Substitutions in a nanobody against a HAD family hydrolase

The target was a HAD family hydrolase from Alphaproteobacteria, possibly a single domain of it.

Target sequence: MTVSIALFDLGHVVLDWEPSRLYTKIFDDAAARDHFLGEICTMDWHTRHDAGASFAENATSLIAQHPQYEGEIRAWGTRWMEMFDGYVDGTAELIERLDARGVPLYALSNMPSDPWEEMLAHFEVLQRFRHVVISGDLKMVKPDPAIYRHALEAIGGPEPETVLFIDDRESNIAAADALGFATHHFTGAAGLEAALEAHGLL

Starting nanobody, numbered sequentially along the chain: EVQLVESGGGLVQPGGSLRLSCAASGGLSSLYSIGWFRQAPGKEREFVAAIRLRYGRTAYADSVKGRFTISADNSKNTAYLQMNSLKPEDTAVYYCAKQNFRGNLDWGQGTLVTVSS

The two are predicted to dock like this:
Amino acid sequence: MTVSIALFDLGHVVLDWEPSRLYTKIFDDAAARDHFLGEICTMDWHTRHDAGASFAENATSLIAQHPQYEGEIRAWGTRWMEMFDGYVDGTAELIERLDARGVPLYALSNMPSDPWEEMLAHFEVLQRFRHVVISGDLKMVKPDPAIYRHALEAIGGPEPETVLFIDDRESNIAAADALGFATHHFTGAAGLEAALEAHGLL
Amino acid sequence: EVQLVESGGGLVQPGGSLRLSCAASGGLSSLYSIGWFRQAPGKEREFVAAIRLRYGRTAYADSVKGRFTISADNSKNTAYLQMNSLKPEDTAVYYCAKQNFRGNLDWGQGTLVTVSS
Repeated sequence: MTVSIALFDLGHVVLDWEPSRLYTKIFDDAAARDHFLGEICTMDWHTRHDAGASFAENATSLIAQHPQYEGEIRAWGTRWMEMFDGYVDGTAELIERLDARGVPLYALSNMPSDPWEEMLAHFEVLQRFRHVVISGDLKMVKPDPAIYRHALEAIGGPEPETVLFIDDRESNIAAADALGFATHHFTGAAGLEAALEAHGLL
Repeated sequence: EVQLVESGGGLVQPGGSLRLSCAASGGLSSLYSIGWFRQAPGKEREFVAAIRLRYGRTAYADSVKGRFTISADNSKNTAYLQMNSLKPEDTAVYYCAKQNFRGNLDWGQGTLVTVSS
């Protein structure tokens, strides 16, 4: 067992995040909500935050195209925390157990830069990470190899084979594997617990 | 270890201004970010503003955007919160908070701001 470090994704691994959670509160009609999320606040639009756009900059450009939706577009940033329903079941408990055993914990997340400090204060388990690599701060995103190399540098330059990269997206896992990381494709806390035990981290 | 000491709180009338200071005894260069939270009586602590020191990015709670400005002066190892157009709702104990590169969020002791006519 050569693995000694855990590198976590956040969204859908640690934190239960869904934009539709906010927009179900804003739109009474599911068809209107689905139209808005599919055609206005699209995946292409909001992943610009992951690549370094601020909430304000990105909202302004979209509002210029869809002024009728100004309030709904701004809510992405002003009501960001309402997109969360706490933690993904079981992961926070595993993180606490790893920390108690002295396992070095880090995170690598495709996410906006803007909300980090508010999230850190609200989701206390995030404070168990020695460092969190945020794509929006770096203008690099998973699965680009550059952000993985940055993460290794931030950890102190370990051999990739000593780092267990935990992520729910196959493309992110494939990129880490190609760079020599140990990997776990997250599908739930029971599978993660088994993988952590198999690596001797738990 | 960086210690945080807040100052600049006090009593001010609505519409007034205050400038809070947060002195970081070990310096700002070792920090990822520094920011401000506040806690009104009987309420949960809430985010106010933060600055990412290496990237120069700022973030603000919606309730203070346009009225408050966060800044940092590396030569004085101090972060500042300029608070303009103060409202009674801004009454709270204001806490400086820092994050070093280890991911911890650590707090100062707080400074009271009272906005009252």

All structures and binding outcomes here were predicted by computer rather than measured.

The first candidate, Asn104→Gln in the binder's CDR3, was predicted to enhance affinity and became the incumbent. Asn104 had only grazed target Gln127, and the longer glutamine found no stable partner. Binder Gln99 also stopped packing against target Trp116, so the contacts did not explain the gain.

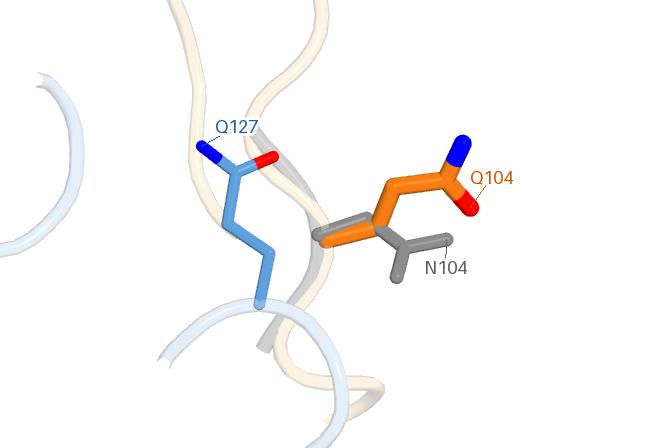
Asn104→Gln near target Gln127, with the old side chain in gray, the new one in orange and target residues in blue. Only one of the repeated predictions is pictured each time, with dashes for its possible hydrogen bonds; some don't hold up in repeat predictions, and the text doesn't count them.

With Arg52→His + Tyr55→Arg + Leu105→Ile applied, predicted binding was greatly reduced, and no reliable complex emerged. In CDR2, Arg52 had formed a salt bridge with target Glu117 and hydrogen bonds to the backbone of Ser113 and Asp114, while Tyr55 lay against target Asp137 and Leu138. CDR3 Leu105 had rested on target Leu120, Ala121 and Gln127. Histidine, shorter and mostly neutral, was probably a poor substitute for arginine, though it was not tested alone.

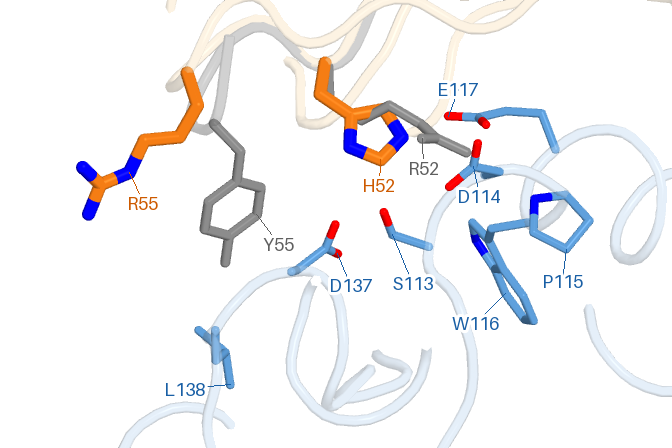
Arg52→His and Tyr55→Arg, overlaid on the incumbent's pose, near target Ser113, Glu117, Asp137 and Leu138.

Computed binding strength for Arg57→Gln was far below the incumbent's. This CDR2 arginine had hydrogen-bonded to target Ser113 and to the backbone of Gly52 and Gly136. With glutamine, the binder could not be placed with confidence, which suggested that the site needed arginine's reach and multiple hydrogen-bond donors.

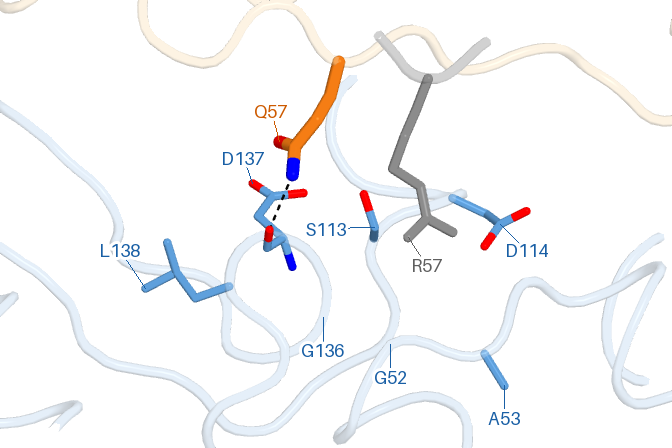
Arg57→Gln near target Gly52, Ser113 and Gly136.

As a result of Tyr55→Phe + Phe101→Leu + Leu105→Asn, much of the predicted affinity was lost, along with any dependable binding mode. The substitutions removed the hydroxyl from the ring beside target Asp137, took away the CDR3 ring that lay on target His131, and put a polar amide against nonpolar target Leu120 and Ala121. Their effects could not be separated.

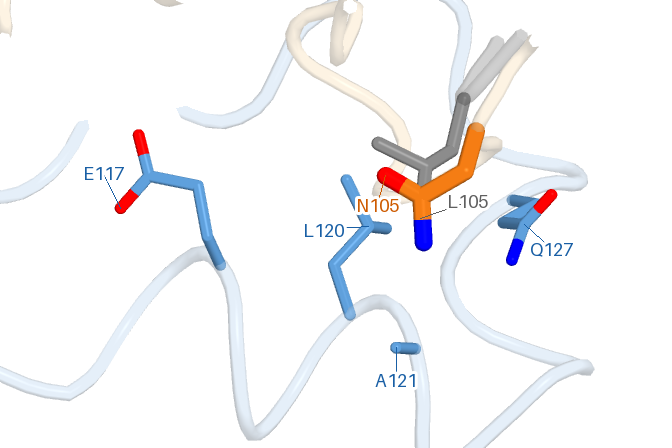
Leu105→Asn, overlaid on the incumbent's pose, near target Leu120, Ala121 and Gln127.

Ala50→Lys appeared to impair modelled binding severely. The small CDR2 alanine had sat against target Glu117. Lysine offered a complementary charge, yet gave no credible complex. The likely problem was space, since binder Ser33 and Arg52 already converged on that glutamate.

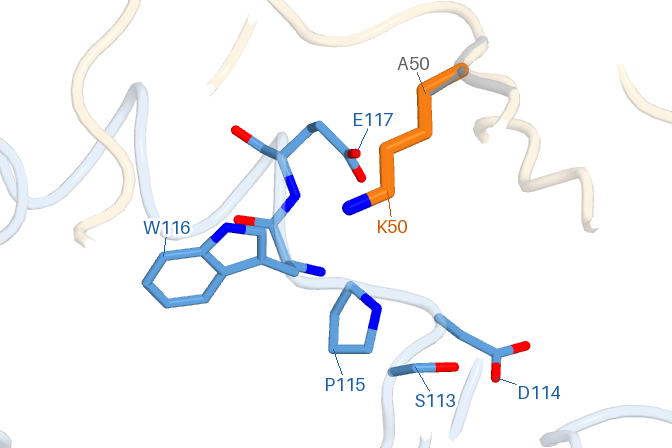
Ala50→Lys, overlaid on the incumbent's pose, near target Trp116 and Glu117.

Candidate Ser33→Gly + Arg57→Ser + Phe101→Tyr was predicted to lower affinity sharply, and its position on the target was uncertain. Glycine could not supply the side-chain hydrogen bond from CDR1 Ser33 to target Glu117, and tyrosine added a hydroxyl to the ring beside target His131. Serine was much too short to span Arg57's partners. Given the earlier glutamine result, losing that arginine may have been enough.

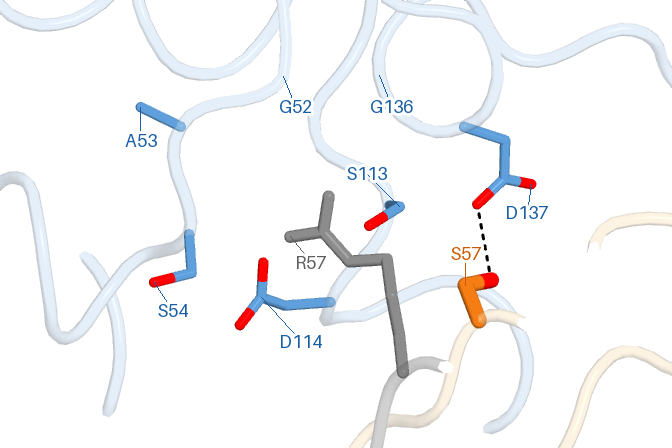
Arg57→Ser near target Gly52, Ser113 and Gly136.

With Ser30→Asp + Asn100→Asp + Phe101→Leu applied, binding was predicted to be enhanced, and this candidate became the incumbent. Position 30 in CDR1 and position 100 in CDR3 had no lasting contact with the target before or after. Leu101 gave up the phenylalanine's packing on target His131 and merely brushed Arg130. That packing was evidently dispensable here, but the contacts revealed no source for the improvement.

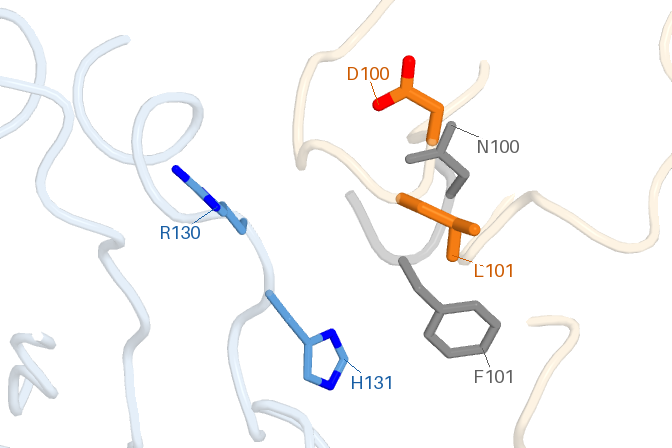
Phe101→Leu and Asn100→Asp, shown with target Arg130 and His131.

Modelled binding strength for Tyr32→Trp + Arg52→Tyr + Leu105→Tyr was much lower than the incumbent's, with no trustworthy placement. CDR1 Tyr32 had leaned on target His131, Arg52 now formed salt bridges with target Glu117 and Asp137, and Leu105 added a backbone hydrogen bond to target Gln127 to its packing. Lost charge pairing and crowding by the new rings were both plausible causes.

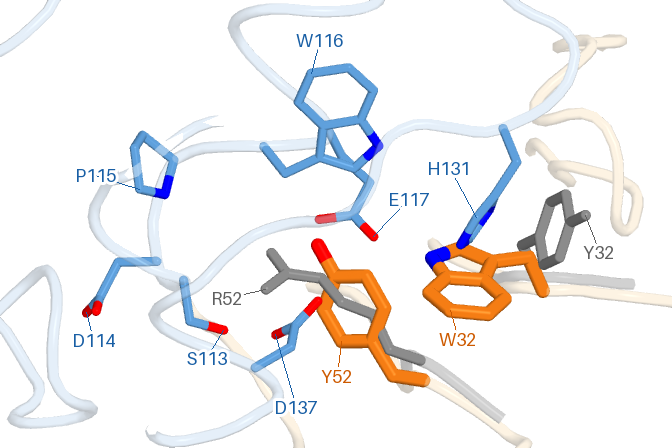
Arg52→Tyr and Tyr32→Trp, overlaid on the incumbent's pose, near target Glu117, His131 and Asp137.

As a result of Tyr55→Trp, predicted affinity fell. In the incumbent, the tyrosine packed against target Asp137, Leu138 and His150 and hydrogen-bonded to the histidine. Tryptophan kept only Asp137. Elsewhere, binder Ser33 gained packing on target Glu117, but binder Tyr32 left target His131, and binder Arg57 moved off target Asp137 and Lys139. The larger ring, lacking a hydroxyl, seemed to fit less well.

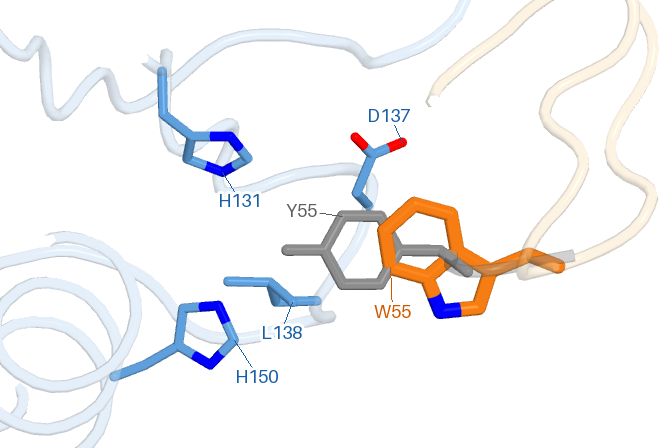
Tyr55→Trp near target Asp137, Leu138 and His150.

Arg57→Tyr + Gln99→Met + Leu101→Phe appeared to impair computed binding greatly. Tyr57 packed on target Ser113 and avoided arginine's like-charge approach to Lys139, but lost the hydrogen bonds to the backbone of target Gly52 and Gly136. In CDR3, Met99 lay against target Glu117 and Leu120 without glutamine's hydrogen bond to Trp116. Phe101 returned to target His131 and added a backbone hydrogen bond there. Binder Arg52 also lost its bond to target Asp114, and binder Tyr32 and Phe37 lost packing. The new contacts apparently did not make up for those given up.

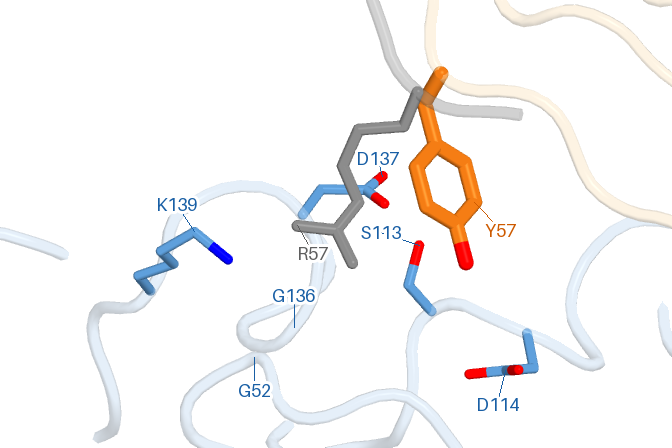
Arg57→Tyr near target Gly52, Ser113, Gly136 and Lys139.

Candidate Arg102→Asn + Leu105→Ile was predicted to be strongly affinity-lowering. Like the arginine before it, CDR3 Asn102 only skimmed target Gln127, Phe129 and Arg130. Ile105 still packed on target Leu120, Ala121 and Gln127, but its backbone hydrogen bond to Gln127 disappeared, as did binder Arg52's bond to target Asp114. Isoleucine's branching near the backbone may have shifted the loop, though such modest changes hardly explained so large a drop.

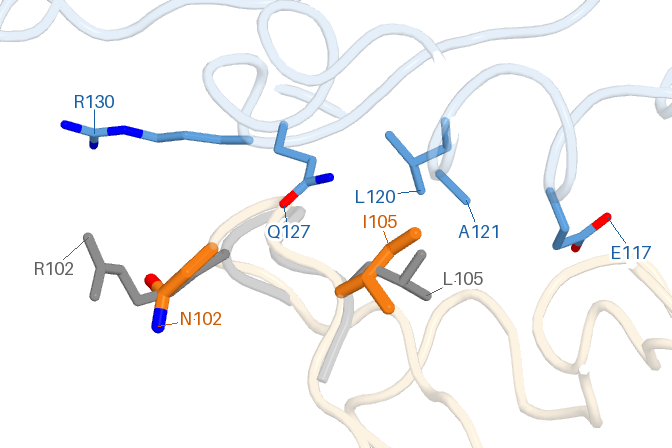
Leu105→Ile and Arg102→Asn near target Leu120, Ala121, Gln127 and Arg130.

With Tyr55→Asp applied, expected binding was drastically reduced, and no convincing complex formed. Aspartate removed the ring that had covered target Leu138 and His150, and would have brought a negative charge close to target Asp137. Both effects could explain why it fared worse than tryptophan.

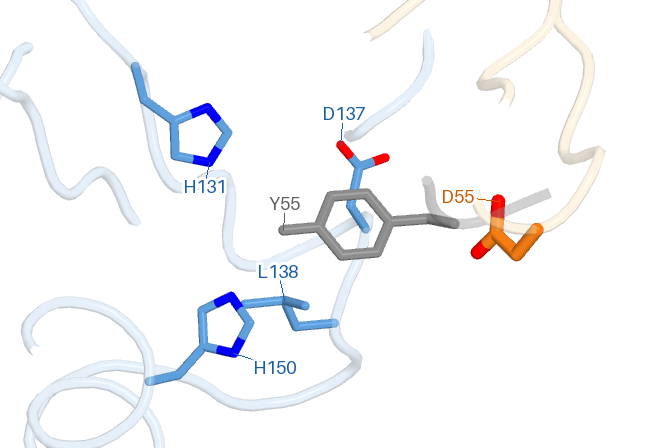
Tyr55→Asp, overlaid on the incumbent's pose, near target Asp137, Leu138 and His150.

Predicted binding strength for Ser33→Tyr + Ala50→Val was far lower than the incumbent's, and the binder's placement was unresolved. Both original residues had met target Glu117, serine through a hydrogen bond and alanine through packing. Enlarging them probably crowded the glutamate, consistent with the Ala50→Lys result.

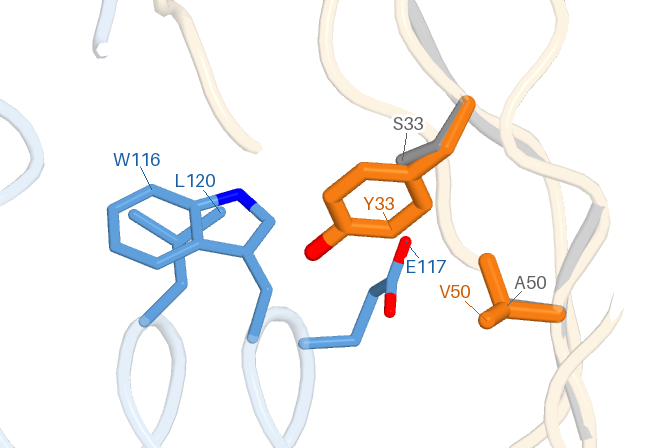
Ser33→Tyr and Ala50→Val, overlaid on the incumbent's pose, near target Trp116, Glu117 and Leu120.

As a result of Leu105→His, predicted affinity dropped steeply, leaving no reliable binding mode. A flat, polar ring was presumably a poor match for the helical surface at target Leu120 and Ala121. Isoleucine, asparagine and tyrosine had also appeared in much weaker predicted binders, always with other substitutions, suggesting that leucine's shape mattered along with its hydrophobicity.

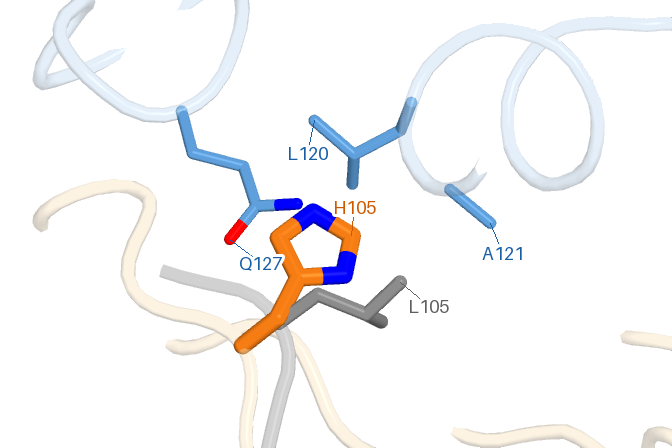
Leu105→His, overlaid on the incumbent's pose, near target Leu120, Ala121 and Gln127.

Gly103→Thr + Gln104→Arg appeared to improve modelled binding, and this candidate became the incumbent. CDR3 Gly103 had made only glancing contacts with the target. Threonine packed against target Trp116, Leu120 and Val132 and hydrogen-bonded to the backbone of Phe129 and Val132, a setting suited to its methyl and hydroxyl groups. Arg104, like glutamine, only grazed target Gln127, while binder Arg52 gained packing on target Glu117. Threonine was the likelier contributor, although neither substitution was tested alone.

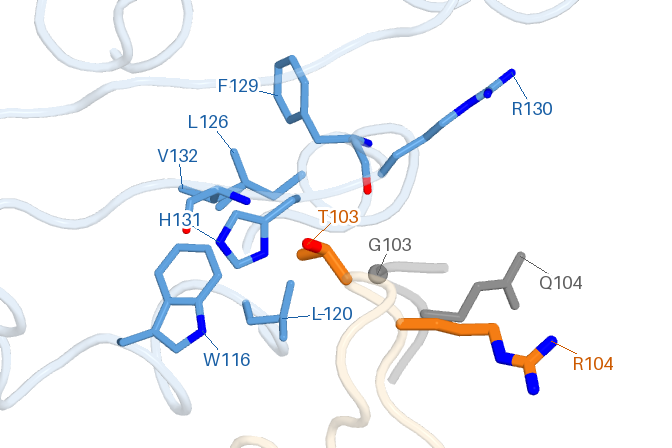
Gly103→Thr and Gln104→Arg near target Trp116, Leu120, Phe129 and Val132.

That candidate was the best overall, carrying Ser30→Asp + Asn100→Asp + Phe101→Leu + Gly103→Thr + Asn104→Arg relative to the start. It was predicted to bind far better than the starting nanobody, with moderate confidence in its interface.

Final sequence: EVQLVESGGGLVQPGGSLRLSCAASGGLSDLYSIGWFRQAPGKEREFVAAIRLRYGRTAYADSVKGRFTISADNSKNTAYLQMNSLKPEDTAVYYCAKQDLRTRLDWGQGTLVTVSS

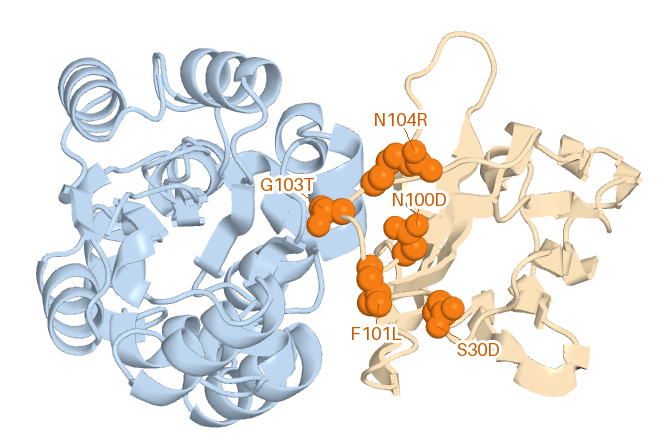
The final complex, with the target in pale blue, the binder in pale orange and side chains that differ from the start as orange spheres.

The predictions favored a binder built around target Glu117, with small Ser33 and Ala50 leaving it room, Arg52 pairing with it and with target Asp137, and framework Phe37 and Phe47 packing against it. They also favored Tyr55 against target Asp137 and Leu138, and the long, hydrogen-bonding Arg57 reaching the target backbone at Gly52. Binder Tyr32 contributed a ring against target Trp116 and a hydrogen bond to Asp137.

In CDR3, the preferred arrangement had Gln99 hydrogen-bonding to target Trp116, a small side chain with both polar and nonpolar character such as Thr103 beside target Val132, and Leu105 on target Leu120 and Ala121. Binder positions 30, 100, 101 and 104 accepted substitutions and made little direct contact in the final design. The predictions argued against bulk near target Glu117, replacing either Arg52 or Arg57, an acidic or oversized residue at binder position 55, and departing from leucine at 105, with the firmest evidence coming from single substitutions at 50, 55, 57 and 105.